The target is a DUF910 family protein from the Terrabacteria group: MSRKINNFYDVQQLLKSYGFLIYFKNPEDMYEMIQQEISSLYQYELLSKEEYLKCTLIINQRRNEQK

The starting binder is a 123-residue nanobody: EVQLLESGGGEVQPGGSLRLSCAASGFLFNVIGESWYRQAPGKQREWVSTISRGGIARYAESVKGRFTISRDNAKNTLYLQMSSLRAEDTAVYYCATLTVRMVGGRPQYTQYWGQGTLVTVKP

Predicted complex (target, then binder):
């Protein structure tokens, strides 16, 4: 039951599959909210630890690229 | 008011099988995941299994290959098929349902719990 999570698009699709459509004008607010949602999915056992860590790394890499 | 009601618990011999059910009464908005947890006497509640809205199932390592989580959407009922039961599986089993609402553009999570059903695996 492993998902392929390789890039930011995959993180967005994961959240979209749960019905999370997050829109913010400020990109930093968007990344913070996306990380919060990924953390919540992990807290409630909807993501494995491996999936959570992959998502977190991908989000952080994207934030650094957008600075 | 939403209520979750577990059933199917009971006594079973080692190596035996049981099927737990969790029926929801009332209406739940935007369910994103459903889970089984268990609590043995004197122990902390531990996660057993979760099935997502998309049908992806996850299991605790201690139950992989022995337990199967499933859902019947038409009956709004969650199941846990337990096989190859062992004494350490003795516990009260709880179902839990996770919902989310968007309030002011922010997600608000609510987790509902059932009352539990006792599973006893005889020594």
């Amino acid at each position: 039951m492993s998902r392929k999570i390789n890039n930011f698009y995959d993180v967005q699709q994961l959240l979209k599959s749960y019905g999370f459509l997050i829109y913010f004008k400020n990109p930093e607010d968007m990344y913070e909210m996306i990380q919060q949602e990924i953390s919540s999915l992990y807290q409630y056992e909807l993501l494995s630890k491996e999936e959570y860590l992959k998502c977190t790394l991908i989000i952080n890499q994207r934030r650094n690229e957008q600075k | 008011e939403v209520q979750l009601l577990e059933s199917g618990g009971g006594e079973v011999q080692p190596g035996g099988s049981l099927r737990l059910s969790c029926a929801a009464s009332g209406f739940l908005f935007n369910v994103i995941g459903e889970s089984w947890y268990r609590q043995a006497p004197g122990k902390q509640r531990e996660w057993v299994s979760t099935i997502s809205r998309g049908g992806i199932a996850r299991y605790a390592e201690s139950v992989k290959g022995r337990f199967t989580i499933s859902r019947d959407n038409a009956k709004n009922t969650l199941y846990l098929q337990m096989s190859s039961l062992r004494a350490e599986d003795t516990a009260v089993y709880y179902c839990a349902t996770l919902t989310v609402r968007m309030v002011g553009g922010r997600p608000q999570y609510t987790q509902y719990w059932g009352q539990g059903t006792l599973v006893t695996v005889k020594p």

Nothing here was measured, as the structures and all effects on binding are a model's predictions. Numbering is sequential along each chain, not by an antibody scheme, and residues belong to the binder unless marked as the target's.

In CDR1, Ile32 rests against target Tyr18 and Leu46. CDR2 reaches target Arg3, Ser17 and Tyr18, and its Arg58 pairs with target Glu45, which framework Trp47 also touches. CDR3 covers target Phe20 and a helical face from Met33 to Tyr44.

## Mutant 1: G33L, S52V, P107H, Y109H

Gly33 grazes target Leu46, Ser52 meets target Tyr18, and Pro107 lies against target Met33 and Glu37. Tyr109 contacts target Phe20, Ser40 and Tyr44 and hydrogen-bonds to target Glu37. With all four replaced, the design ranks far worse than its parent. No reliable pose emerges, so the responsible edit is unclear.

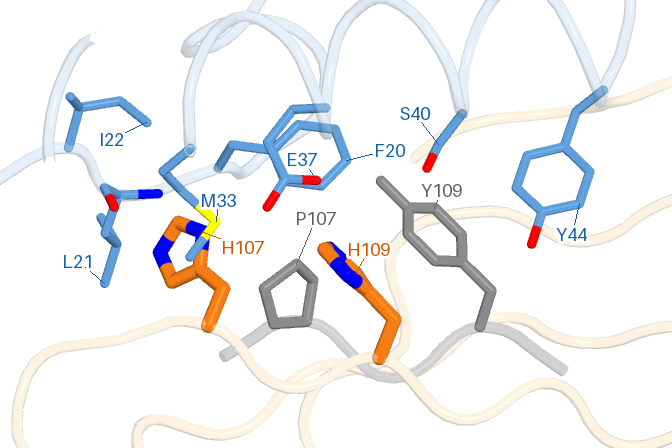
P107H and Y109H near target Phe20, Met33, Glu37 and Tyr44, with old side chains gray, new ones orange and target residues blue. These views use one predicted model apiece and draw its polar contacts as dashes; some don't hold up in repeat predictions, and the text doesn't count them.

## Mutant 2: G33I

Gly33, at the edge of target Leu46, alone becomes isoleucine. Predicted binding is far weaker, and the model cannot place the binder with confidence. There may be no room here for a bulky side chain.

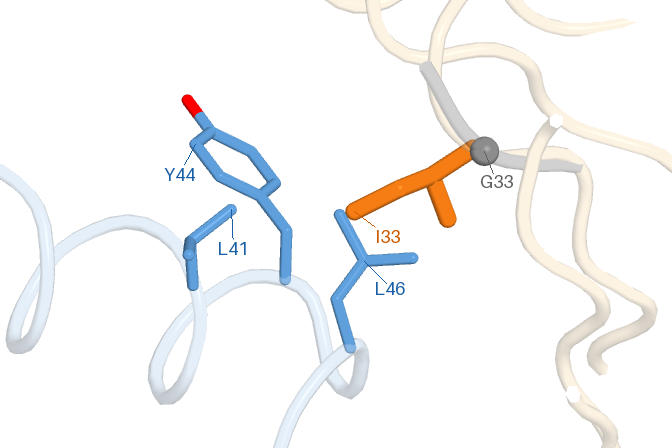
G33I laid onto the parent's pose, with target Leu41, Tyr44 and Leu46.

## Mutant 3: V100T

In CDR3, Val100 touches target Phe20, and threonine offers a similar shape with a hydroxyl. The mutant ranks better and becomes the parent. Thr100 keeps the contact and Pro107 now reaches the same ring, while Ser52 eases off target Tyr18. The loop may settle more favorably, though the contacts show no role for the hydroxyl.

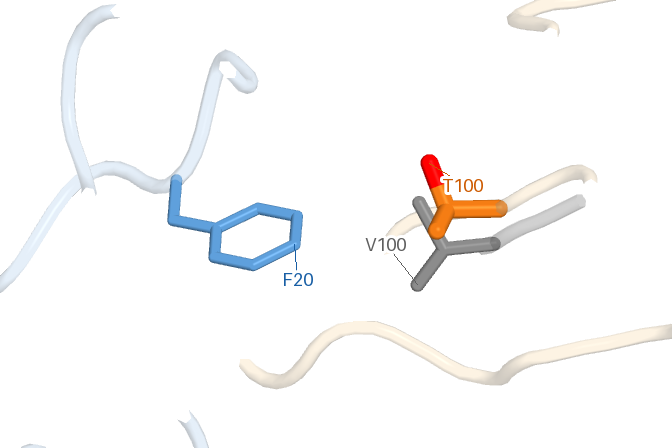
V100T beside target Phe20.

## Mutant 4: S35T, R53K, L98S, P107G

Leu98 leans on target Tyr44, which Ser35 skims. Arg53 hydrogen-bonds to the backbone of target Ser17 and Tyr18, and Pro107 touches target Phe20 and Glu37. The combination scores far below the parent. Lys53 lacks those bonds, Ser98 hardly reaches target Tyr44, and Arg58 loses its salt bridge. These losses probably outweigh a new backbone hydrogen bond from Gly107 to target Glu37.

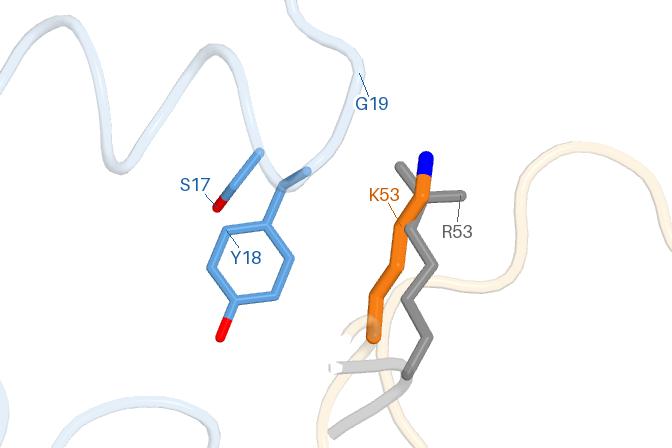
R53K with target Ser17, Tyr18 and Gly19.

## Mutant 5: G54D, I56T, A57T, L98V

In CDR2, Gly54 and Ala57 have no lasting contacts and Ile56 lies along target Arg3. Leu98 meets target Tyr44. Predicted binding is stronger, and all four edits carry forward. Asp54 forms a salt bridge with target Arg3 and Thr56 hydrogen-bonds to it, while Thr57 brushes target Met1 and Val98 stays on target Tyr44. Polar partners for the arginine are a plausible explanation, although no edit is isolated here.

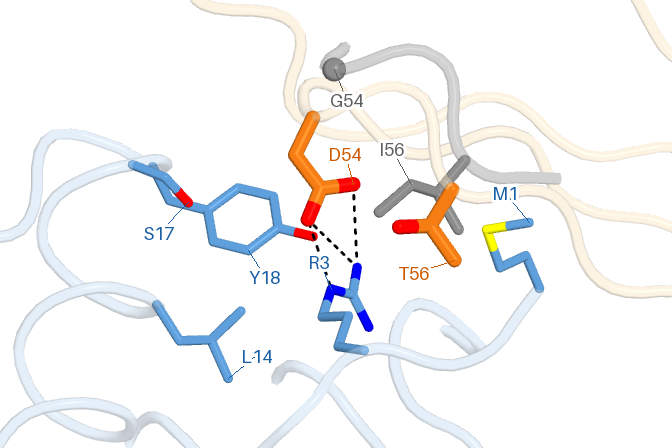
I56T and G54D near target Met1, Arg3, Ser17 and Tyr18.

## Mutant 6: D54G, T56D, R58N, V98L

Asp54 and Thr56 hold target Arg3, and Val98 touches target Tyr44. Arg58 engages both side chain and backbone of target Glu45 and lies across target Leu47 and Ser48. This mutant ranks far worse. Asp56 takes over the bridge to target Arg3 and Leu98 keeps its contact, but Asn58 only skims the surface. Losing the long, charged Arg58 is a likely cost.

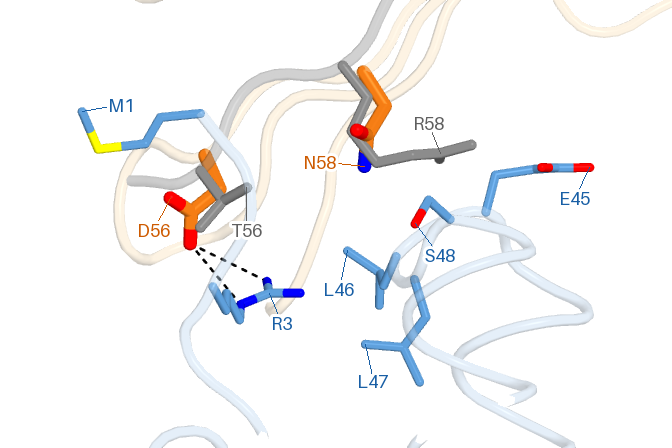
R58N and T56D with target Arg3, Glu45, Leu47 and Ser48.

## Mutant 7: S35L, T56L, Y109K, Q111F

Tyr109, Gln111 and, faintly, Ser35 meet target Tyr44, while Thr56 bonds to target Arg3. Together the edits are expected to hurt badly. Lys109 pairs with target Glu37 and bonds to target Ser40 but leaves target Phe20. Leu56 loses the hydrogen bond, and Val98 slips off target Tyr44. The added salt bridge apparently cannot offset the other changes.

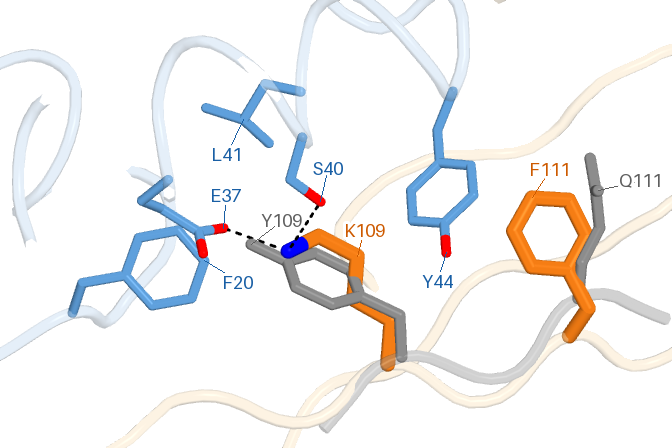
Y109K and Q111F with target Phe20, Glu37, Ser40 and Tyr44.

## Mutant 8: F29S

Phe29 in CDR1 makes no persistent contact with the target. With serine there, the design ranks about the same, and the parent stays. Ser29 has no stable partner either, which suggests the position lies outside the interface.

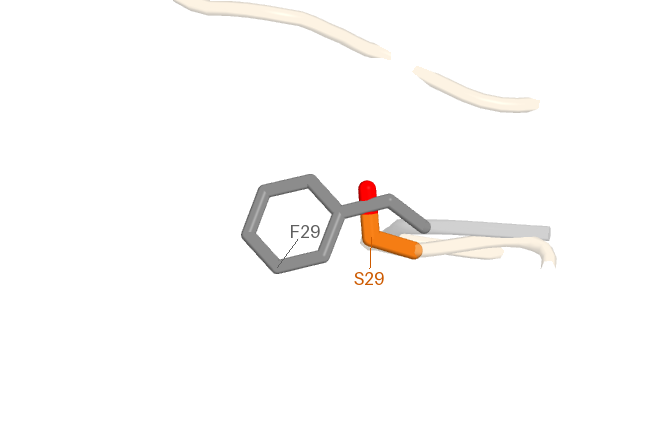
F29S, with no target residue near enough to draw.

## Mutant 9: D54L, R106W

Asp54 pairs with target Arg3, while Arg106 in CDR3 touches target Met33 and hydrogen-bonds to target Gln36. Predicted binding is weaker. Leu54 rests on target Ser17, Trp106 covers the arginine's old partners without the hydrogen bond, and Thr56 loses packing against target Arg3. Nonpolar contact seems a poor trade for these polar interactions.

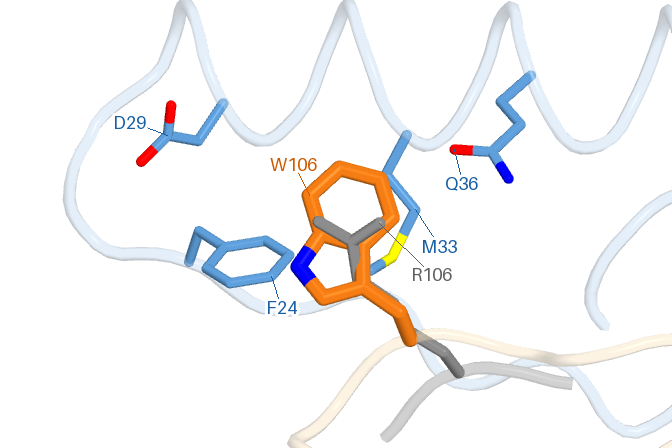
R106W with target Phe24, Asp29, Met33 and Gln36.

## Mutant 10: G33R

Gly33, scarcely in contact with target Leu46, takes a long, charged side chain. The result falls far below the parent, with no dependable pose. Since arginine fares like isoleucine, size is a likelier problem than polarity.

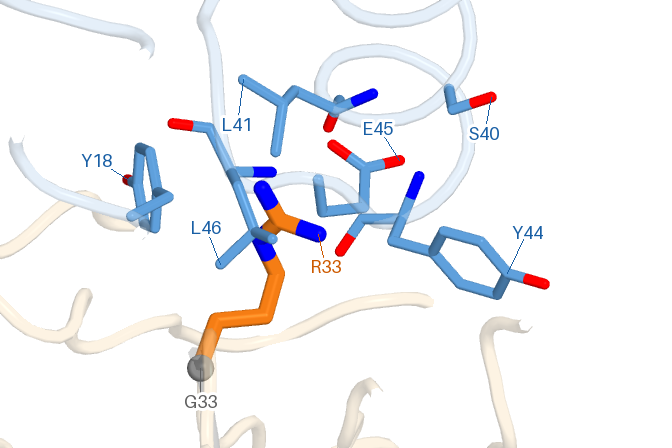
G33R laid onto the parent's pose, with target Tyr18, Leu41, Tyr44 and Leu46.

## Mutant 11: I32V

Ile32 sits against target Tyr18 and Leu46, and valine shortens it by a carbon. The edit is expected to hurt. Val32 still touches both, but probably fills this hydrophobic patch less completely.

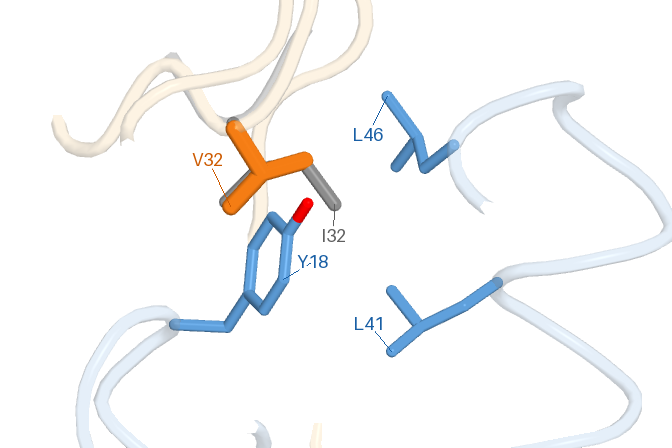
I32V with target Tyr18, Leu41 and Leu46.

## Mutant 12: S52Y, D54Q

Ser52 lightly touches target Arg3, Tyr18 and Leu46, and Asp54 bridges to that arginine. The pair ranks far worse. Tyr52 hydrogen-bonds to target Arg3 and the backbone of target Leu46, but Gln54 forfeits the salt bridge, and Thr56 and Arg58 lose some packing. The large ring may make its contacts at its neighbors' expense.

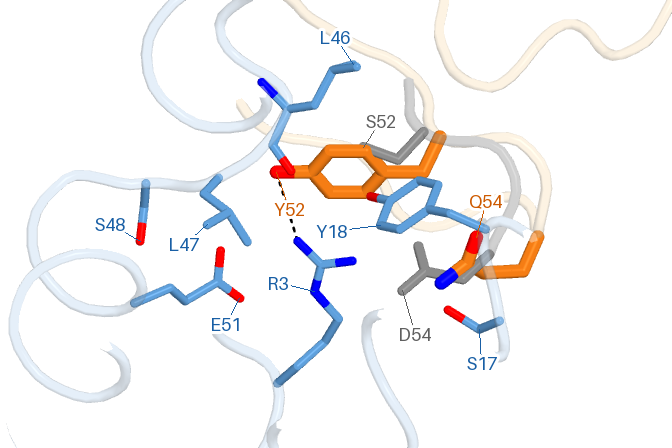
S52Y and D54Q near target Arg3, Ser17, Tyr18 and Leu46.

## Mutant 13: G33I, R53V, R58D, G105R

Gly33 and Gly105 graze target Leu46 and Leu21, respectively. Arg53 bonds to the backbone of target Ser17 and Tyr18, and Arg58 pairs with target Glu45. Predicted binding is far weaker, and the pose is uncertain. G33I could suffice, given its earlier effect alone, and Asp58 may also repel target Glu45.

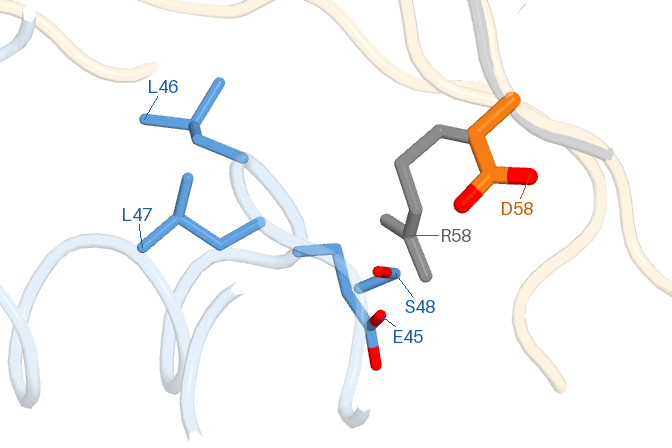
R58D laid onto the parent's pose, with target Glu45 through Ser48.

## Mutant 14: I32L, D54R

Ile32 contacts target Tyr18 and Leu46, and Asp54 complements the charge of target Arg3. The mutant scores below the parent. Leu32 keeps both contacts, but Arg54 puts a positive charge near target Arg3, and Arg53 loses its bond to target Ser17. Repulsion is a likely contributor, though leucine's different branching may matter too.

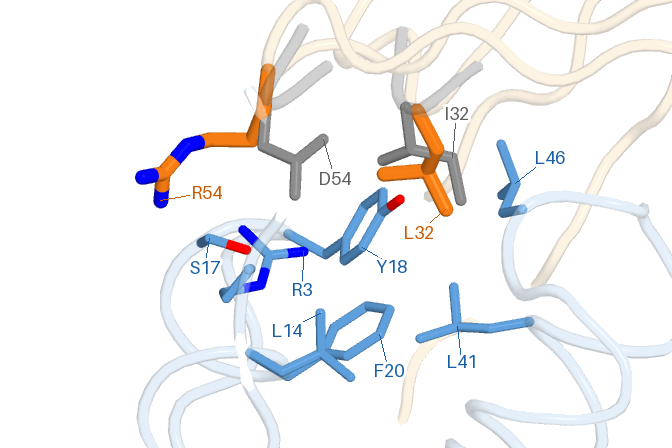
I32L and D54R with target Arg3, Ser17, Tyr18 and Leu46.

## Mutant 15: V98L

Val98, against target Tyr44, returns to the original leucine. Predicted binding is essentially unchanged, and valine stays. Leu98 makes the same contact, which suggests that the gain in mutant 5 comes from its CDR2 edits.

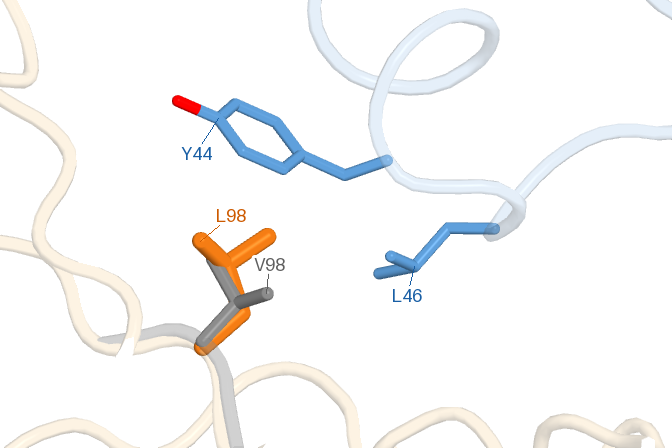
V98L with target Tyr44 and Leu46.

## Mutant 16: Q111R

Gln111, late in CDR3, rests on target Tyr44. Arginine here ranks far worse. Arg111 still touches that ring, and Ser52 gains contact with target Tyr18, so the contacts do not explain the drop.

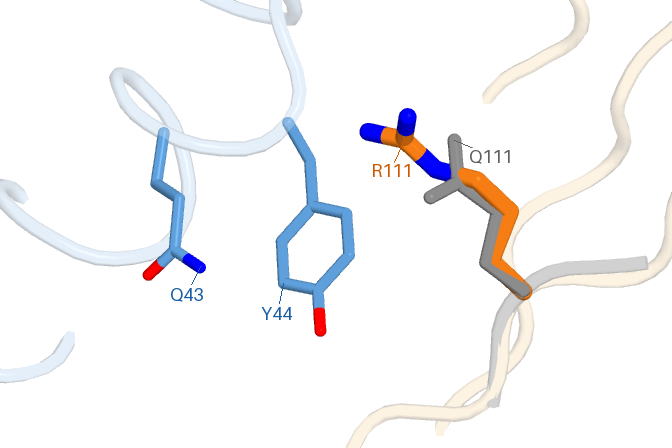
Q111R with target Gln43 and Tyr44.

## Mutant 17: T50L, D54Q, T56E, R58H

Across CDR2, Thr50 brushes target Glu45 and Leu46, Asp54 and Thr56 engage target Arg3, and Arg58 bridges to target Glu45. The set scores far below the parent and yields no trustworthy pose. Removing Asp54 and Arg58 together plausibly undoes the loop's charge pairing.

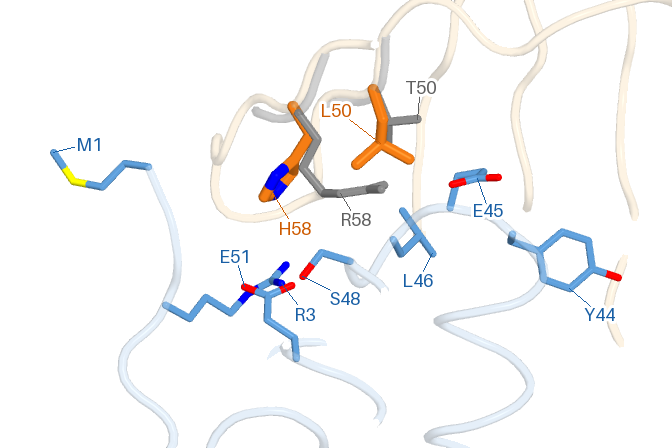
R58H and T50L laid onto the parent's pose, near target Glu45, Leu46 and Ser48.

## Mutant 18: R58N, M102L

Arg58 spans target Glu45, Leu47 and Ser48, whereas Met102 in CDR3 just reaches target Gly19 and Phe20. Predicted binding weakens. Leu102 remains peripheral, and Asn58 loses the bonds to target Glu45. That loss is the likelier cause, perhaps softened by a new salt bridge from Arg106 to target Glu37.

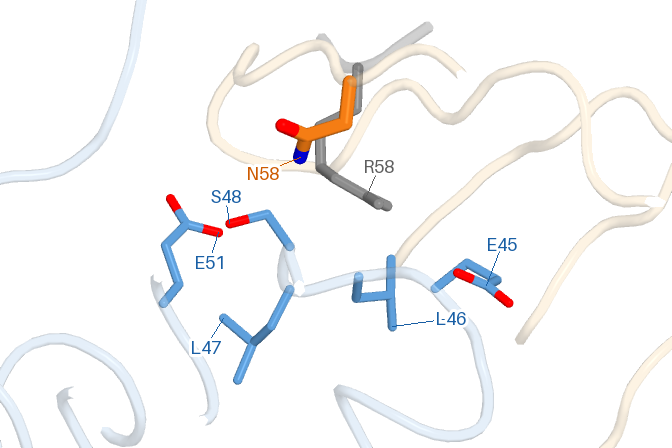
R58N with target Glu45 through Ser48, and Glu51.

## Mutant 19: F29S, R53I

Phe29 has no stable target partner, while Arg53 lies on target Tyr18 and bonds to the backbone there and at target Ser17. The mutant ranks better, and both edits are kept. Ile53 gives up the bonds but stays on target Tyr18, which Ser52 now touches and hydrogen-bonds to. Because F29S alone is neutral, R53I probably brings the gain, perhaps by fitting the ring with a compact hydrophobe that lets Ser52 approach.

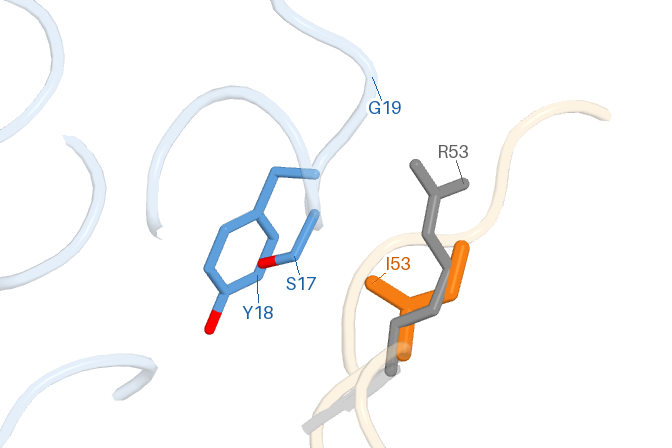
R53I with target Ser17, Tyr18 and Gly19.

## The resulting design

Mutant 19 is the best overall, carrying F29S, R53I, G54D, I56T, A57T, L98V and V100T. It ranks far better than the start, and its interface is predicted with confidence.

Its sequence is: EVQLLESGGGEVQPGGSLRLSCAASGFLSNVIGESWYRQAPGKQREWVSTISIDGTTRYAESVKGRFTISRDNAKNTLYLQMSSLRAEDTAVYYCATVTTRMVGGRPQYTQYWGQGTLVTVKP

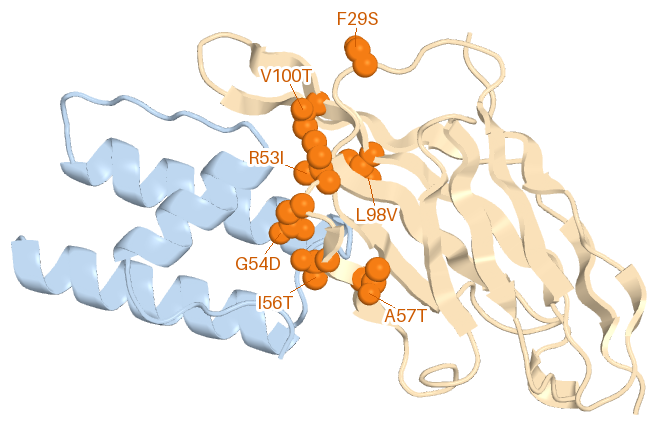
The final complex, with the target pale blue, the binder pale orange and side chains that differ from the start as orange spheres.

## What this target wants

The predictions favor complementary charges in CDR2: Asp54, supported by Thr56, for target Arg3, and Arg58 for target Glu45. Every mutant that removes Asp54 or Arg58 ranks worse, although each carries other edits too. Around target Tyr18 and Leu46, they favor isoleucine at 32 and 53, a small hydrogen-bonding serine at 52, and glycine at 33.

In CDR3, the favored design sets Thr100 and Pro107 against target Phe20, with Tyr109 spanning target Phe20, Glu37 and Tyr44. Of these, only position 100 is tested alone. Target Tyr44 accepts valine or leucine at 98 and is predicted to prefer glutamine to arginine at 111.

The predictions argue against bulk at 33, shortening Ile32 and arginine at 111, and less directly against positive charge at 54 or a large ring at 52. New contacts are an unreliable guide on their own, since several mutants gain a salt bridge or hydrogen bond and still rank worse.